# Side-chain choices for a nanobody against a DUF305 protein

The target, a DUF305 domain-containing protein from Gemmatimonadota: MQTIRRIVAVATVAAAVLWPPRAIGAQDHPQHTMSHQGMPELRPIPDGALQTAADVQFMQGMIAHHGQAIHMSRLADQRGGDARLIRFAKKIDQSQISEIVLMQGWLHDHGQVVPDTAAYHTIMMTGMLTRDELAELATVRGAVFDRRFLRLMIRHHEGAIQMVADLLATPGAAQDVDVDVLANEIELVQSAEIDLMRQMLANLEGAK

The starting nanobody: EVQLVESGGGLVQAGGSLRLSCVASGIDIEDHQMAWYRQPPGNERDWVATIQGDKTIYADSVKGRFTVSRDNAKNTLYLQMNSLEPEDTATYYCWDQENDIWGQGTLVTVSS

Backbone model:
Amino acid sequence: MQTIRRIVAVATVAAAVLWPPRAIGAQDHPQHTMSHQGMPELRPIPDGALQTAADVQFMQGMIAHHGQAIHMSRLADQRGGDARLIRFAKKIDQSQISEIVLMQGWLHDHGQVVPDTAAYHTIMMTGMLTRDELAELATVRGAVFDRRFLRLMIRHHEGAIQMVADLLATPGAAQDVDVDVLANEIELVQSAEIDLMRQMLANLEGAK
Amino acid sequence: EVQLVESGGGLVQAGGSLRLSCVASGIDIEDHQMAWYRQPPGNERDWVATIQGDKTIYADSVKGRFTVSRDNAKNTLYLQMNSLEPEDTATYYCWDQENDIWGQGTLVTVSS
Repeated sequence: MQTIRRIVAVATVAAAVLWPPRAIGAQDHPQHTMSHQGMPELRPIPDGALQTAADVQFMQGMIAHHGQAIHMSRLADQRGGDARLIRFAKKIDQSQISEIVLMQGWLHDHGQVVPDTAAYHTIMMTGMLTRDELAELATVRGAVFDRRFLRLMIRHHEGAIQMVADLLATPGAAQDVDVDVLANEIELVQSAEIDLMRQMLANLEGAK
Repeated sequence: EVQLVESGGGLVQAGGSLRLSCVASGIDIEDHQMAWYRQPPGNERDWVATIQGDKTIYADSVKGRFTVSRDNAKNTLYLQMNSLEPEDTATYYCWDQENDIWGQGTLVTVSS
């Protein structure tokens, strides 16, 4: 297993055309409210707070990321060909709903915008499907669906793992215990799911 | 013995139009979900459009420029391509979802 922590992408929030200095204790934040494909406006974080802008953006982005995985997984019930894949997709649906509820609760408790499961229509994060990819997935069935679903969901999960790596590499991020525990749990579970999906994909491609 | 044969590809200048045909044998295309895909040089096959019955769905990159239709009497699927761009350069394939059968493809080259 290879841990990739060398590439650090720091989510930065900054002011508009007049780039005003940040208030004392505030993170650097662009005043552009939609600079990352529909990300919600960051509300003020109290001075001395343990949570950071990176924590907020991670939770909001991950809700959108999970919402798309749930949507993809629900297509499998009607379109999947392999019973094991269909059962696996149901597991993804249920586990990621539970994680969304935790992230929504955290955002609510910290006074931030709380996306719902449909946020993937406006918020785009690493590894997410384009509208064309999602639309195409909804048109295929059987073995074709199974292979397409697995390839796309693997990429989708790899995106989530990259989001966790980027968060944990950001100075000051994930000091809030709920953020740290959730981020590491997502990485652990989704890494295991990638391994399973790769095995299912290899089996389906070898059978063909 | 299902067969799909594409034709109508060629060289066209940007802004031009082209109509591709896919003649089917061994199936009635009216009863099948059919699709167009394209493979740009050196890249993977991309979805273009799907037709089932009277319903059509298009990739965002081609909406408003491309139209799928069929002639059931000729058992032929069409792709009308308007306002072509160099990025539309690809080998175009028709696909029968039910049998997972592809045609041989027809090359479209859009020059700038």

The site is a largely helical stretch of the target with a loop at V140 and R141. Binder Q33, Q97 and E98 gather around target R141, binder W95 rests on target V140 and V144, and the nanobody framework lies along the preceding helix. Numbering is sequential along each chain, not by an antibody scheme.

All structures and effects on binding here are judgments from structure prediction, not measurements. Each mutant is built on, and compared with, the best design so far, called the working design.

## 1. What does Q97N do?

Computed binding drops sharply. In CDR3, Q97 hydrogen-bonds to the backbone of target R141. A shorter amide may reach it poorly in this sequence context, but the mutant cannot be placed reliably, so that is a guess.

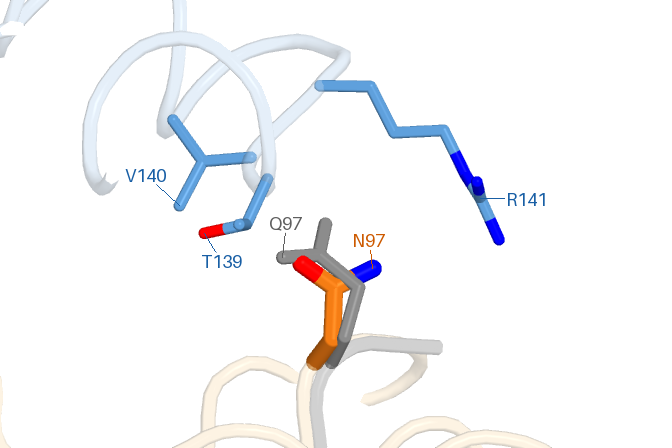
Q97N beside target T139, V140 and R141, with the old side chain gray, the new one orange and target residues blue. Only one of the repeated predictions is pictured each time, with dashes for its possible hydrogen bonds; the text goes by what most predictions agree on, which may be fewer bonds.

## 2. Does I57V matter?

The prediction is essentially unchanged, and the starting sequence stays. I57 in CDR2 only grazes target T139 and valine makes no lasting contact, so little seems to depend on the missing carbon.

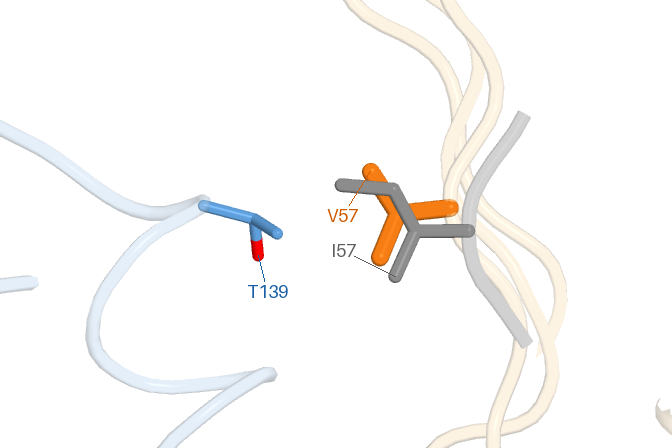
I57V near target T139.

## 3. How does Q52E+I57V fare?

It comes out ahead in the prediction and becomes the working design. Q52 in CDR2 hardly meets target R141, whereas the similarly sized but negative E52 forms a salt bridge with it. V57 still has no stable contact and was neutral alone, so the new charge probably explains the gain.

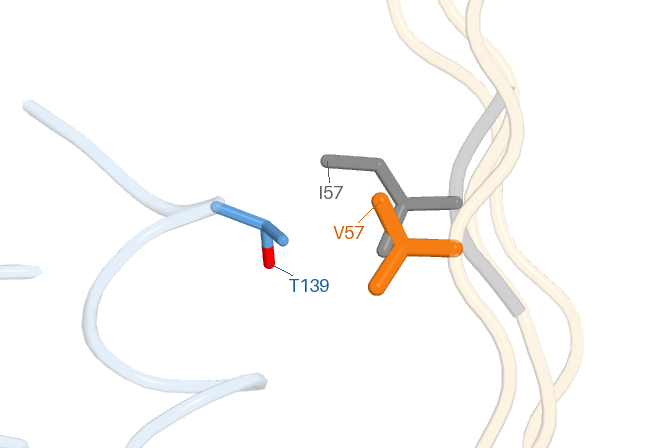
The I57V replacement in this pair, near target T139.

## 4. What follows from E98D+D100V?

A large loss of affinity is expected. In the working design, E98 pairs with target R141, while D100 pairs with target R147 and leans on V144. Shortening one acid and removing the other could disrupt these CDR3 salt bridges, though the mutant has no trustworthy pose and neither replacement is tested alone.

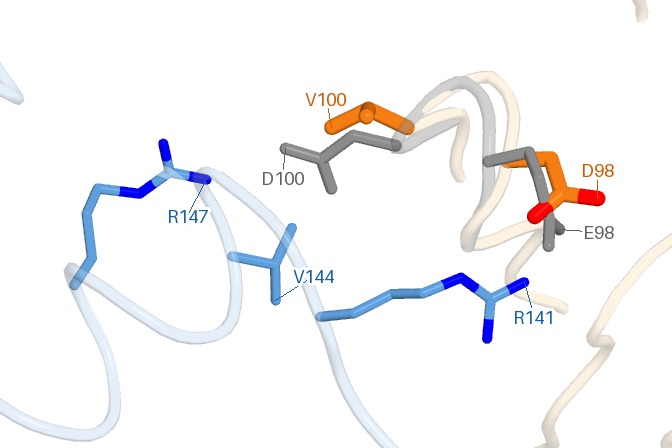
E98D+D100V overlaid on the working design's pose, with target R141, V144 and R147.

## 5. What happens with T50R+E52L?

This mutant falls far behind in the prediction. Beforehand, binder T50 sits against target T139 and binder E52 bridges to target R141; afterward, the placement is uncertain. CDR2 loses an acid and gains a bulky positive group near a target arginine, either of which could be unfavorable.

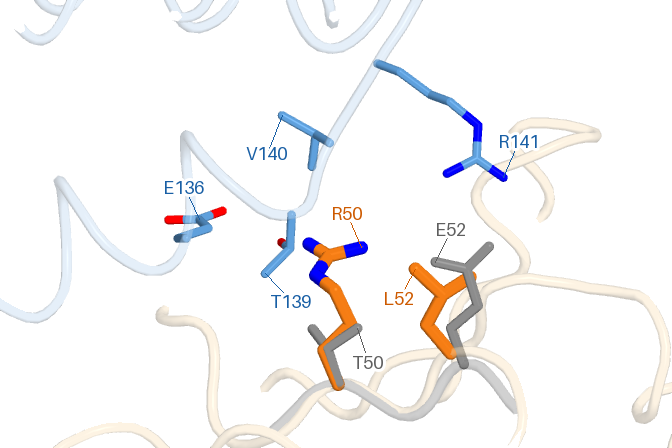
T50R+E52L overlaid on the working design's pose, with target E136, T139, V140 and R141.

## 6. Where does Q97Y+D100L lead?

Computed binding goes down steeply. Tyrosine replaces the amide that bonds to the backbone of target R141, and leucine cannot reproduce the salt bridge to target R147. Crowding or lost charge pairing may be responsible, but no dependable pose emerges to tell them apart.

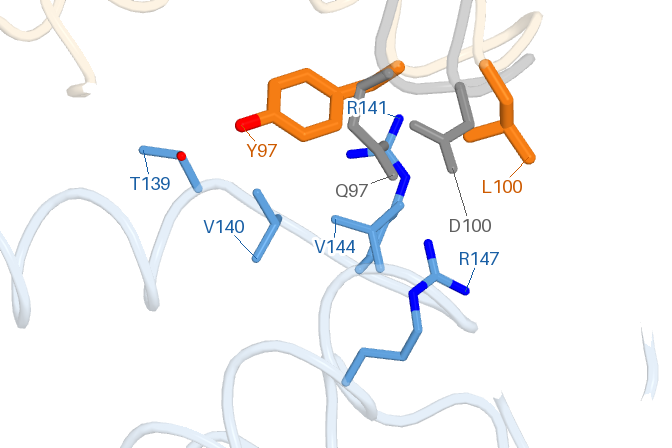
Q97Y+D100L overlaid on the working design's pose, with target T139, V140, R141, V144 and R147.

## 7. What is the effect of Q33N?

It is expected to enhance affinity, and it is carried forward. Q33 in CDR1 hydrogen-bonds to target R141 and the backbone of target T139, while the shorter N33 only brushes them. However, binder E52 gains a salt bridge to target R79, and binder Q97 gains a hydrogen bond to the backbone of target T139. The smaller residue may let its neighbors settle more favorably.

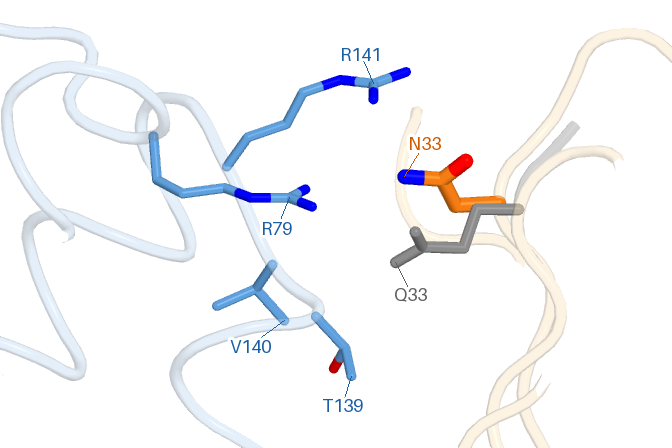
Q33N among target R79, T139, V140 and R141.

## 8. How does Q97E compare?

Predicted binding is much weaker. Binder Q97 now lies against target V140 and bonds to the target backbone at T139 and R141. Glutamate has a similar shape but cannot donate a hydrogen bond to a backbone carbonyl. That is a plausible cause, although the mutant's position is unresolved.

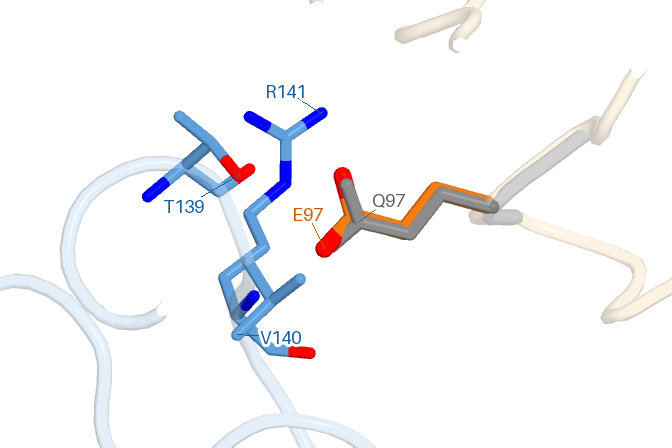
Q97E overlaid on the working design's pose, with target T139, V140 and R141.

## 9. What comes of D28N+Q97N?

Computed binding goes up, and both replacements join the working design. N97 keeps the contact with target V140 and the bond to the R141 backbone, but gives up the bond to T139. Meanwhile, binder T50 gains a hydrogen bond to target T139, and binder D100 settles against target V144. Position 28 in CDR1 has no persistent contact either way.

Q97N fared very poorly in mutant 1, so its effect apparently depends on context. The earlier replacements, D28N, or both could make the difference.

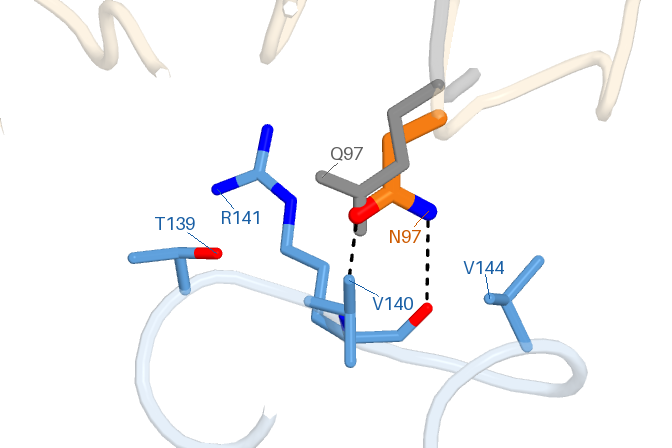
Q97N with target T139, V140, R141 and V144.

## 10. What does N97V change?

It is expected to reduce affinity greatly. Valine still touches target V140, but its side chain cannot bond to the backbone of target R141. The nanobody shifts, and its N33 and T50 lose the hydrogen bonds they now make to target T139. The amide at 97 may therefore help align the wider interface.

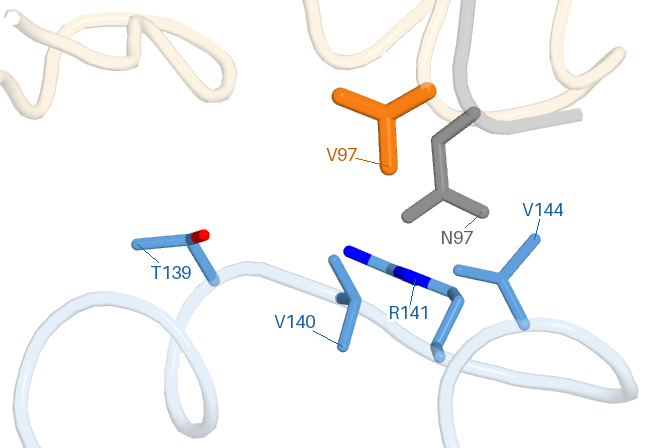
N97V with target T139, V140, R141 and V144.

## 11. How does T50N+D100Y turn out?

The prediction puts it far behind. The pair alters the threonine that bonds to target T139 and swaps the acid facing target R147 for a large neutral ring. Either could be costly, and the mutant yields no reliable arrangement to inspect.

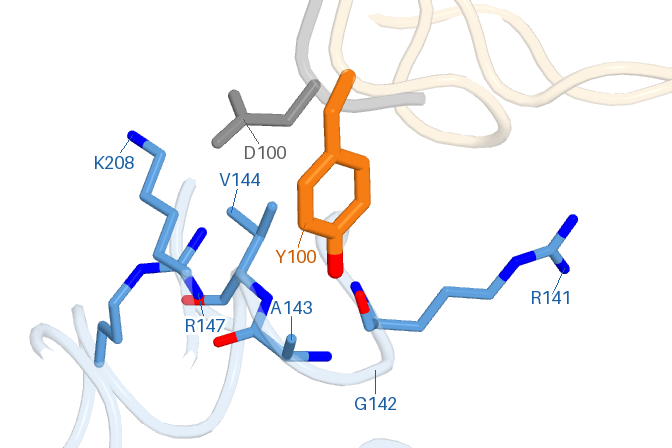
D100Y overlaid on the working design's pose, near target residues including R141, V144 and R147.

## 12. Does N33L make a difference?

Computed binding goes down. Leucine lies against target V140 and R141 but forfeits the hydrogen bond to the T139 backbone, and binder D60 loses its packing against target D132. The added nonpolar contact apparently does not repay these losses.

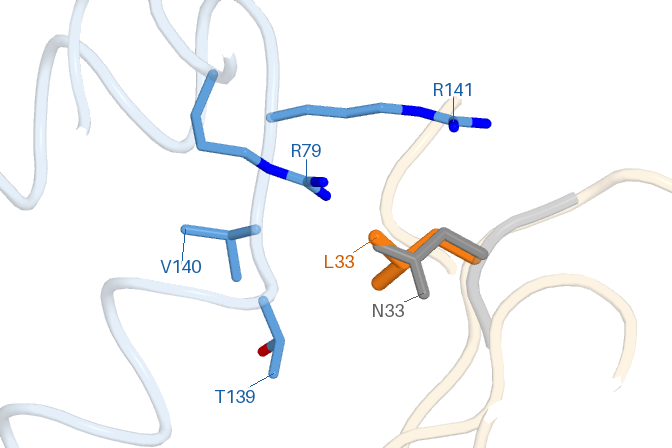
N33L among target R79, T139, V140 and R141.

## 13. What about V57L?

It comes out behind in the prediction. By now binder V57 rests against target T139, and leucine does too, so the contacts do not explain the decline.

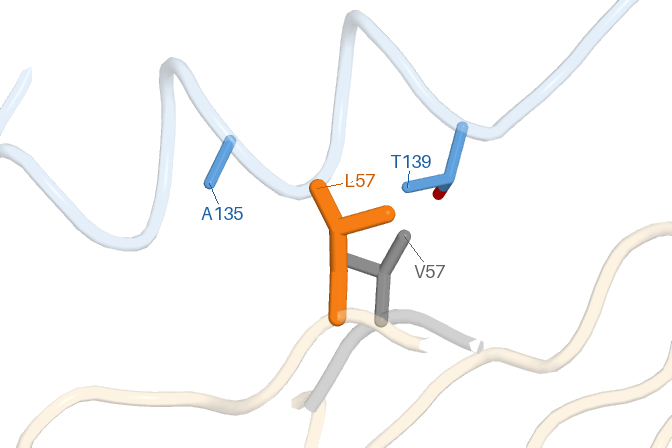
V57L near target A135 and T139.

## 14. What results from A59G+N97A?

Expected affinity falls a long way. Binder position 59 in CDR2 only skims target D132, before and after. A97 loses the contacts with target V140 and R141 and merely grazes V144, while binder T50 loses its bond to target T139. The resemblance to mutant 10 suggests the missing amide matters, though a more flexible G59 may contribute.

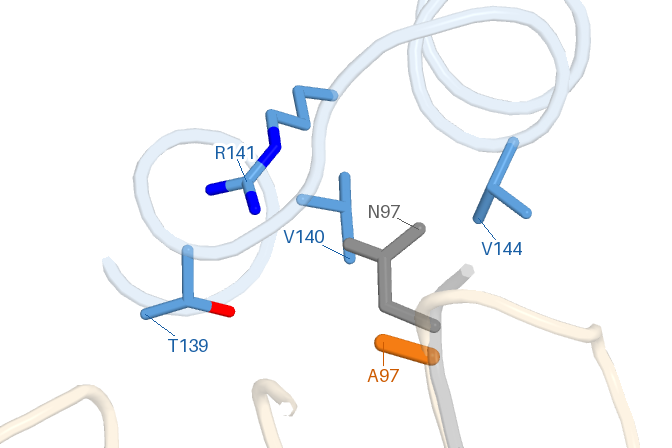
N97A with target T139, V140, R141 and V144.

## 15. How does V57M+E98L perform?

It trails by a wide margin in the prediction. The nanobody moves: M57 meets target V101, L102 and G105 instead of T139, and L98 meets target L188 instead of pairing with R141. Binder T50 loses its bond to target T139, and binder D60 its packing on target D132. Losing the charge at 98 may release the original pose, but the replacements are not tested separately.

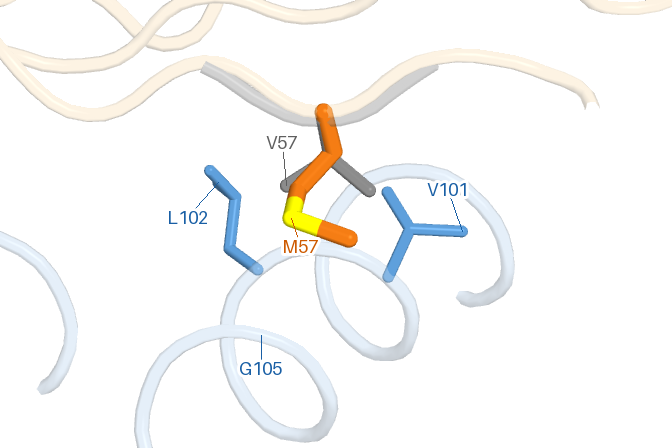
V57M near target V101, L102 and G105, with the earlier binder overlaid on the mutant's pose.

## 16. What does D31Y+D100E bring?

Computed binding goes down heavily. D31 in CDR1 scarcely reaches target R141, and Y31 has no consistent contact. E100 retains both the packing on target V144 and the salt bridge to R147. These contacts leave so large a drop unexplained.

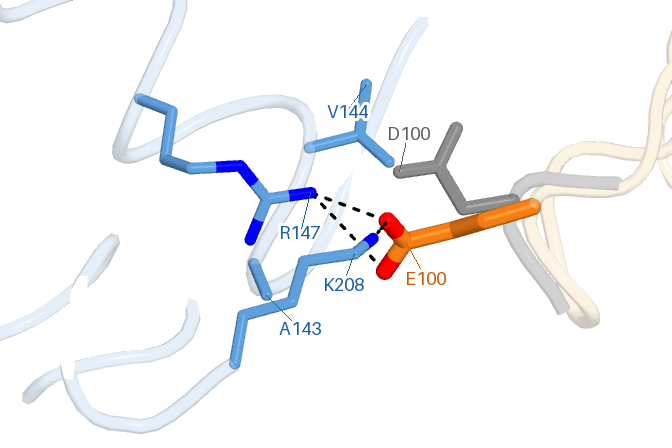
D100E with target A143, V144, R147 and K208.

## The resulting design and what the target wants

Mutant 9 is the best overall. It carries D28N+Q33N+Q52E+I57V+Q97N, comes out far ahead of the start in the prediction, and has a confidently modelled interface.

Its sequence: EVQLVESGGGLVQAGGSLRLSCVASGINIEDHNMAWYRQPPGNERDWVATIEGDKTVYADSVKGRFTVSRDNAKNTLYLQMNSLEPEDTATYYCWDNENDIWGQGTLVTVSS

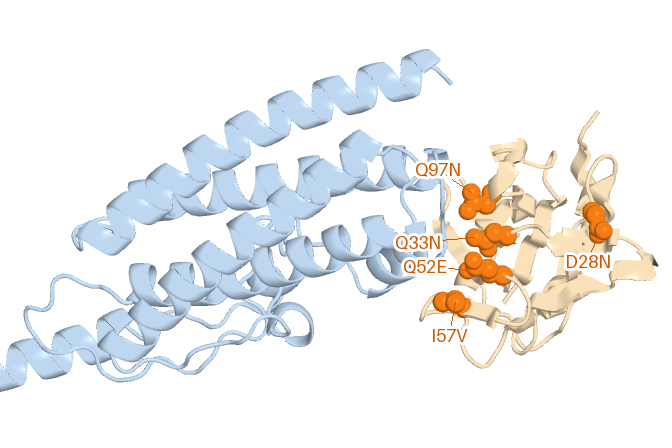
The final complex, with the target pale blue, the binder pale orange and side chains that differ from the start as orange spheres.

The predictions favor acids facing the target's arginines: binder E52 with R79 and R141, E98 with R141, D100 with R147, and D60 with R131. Aromatic residues cover the surface between them, with binder W95 on target V140 and V144, binder W47 on target A135 and E136, and binder Y37 bonding to target E136 and R148. These aromatics and D60 are never varied, so their importance is inferred from contacts alone.

Around target T139 to R141, the predictions favor compact hydrogen-bonding groups: binder N33, T50 and an amide at 97, which is asparagine in the final context. At binder position 57, valine is preferred to leucine.

They argue against leucine at 33 and against glutamate or valine at 97. Every mutant that replaces binder E52, E98 or D100 also falls far behind, even with another acid. Each of those carries a second replacement, but the cautious reading of the predictions is to preserve both the charge and the length of these side chains.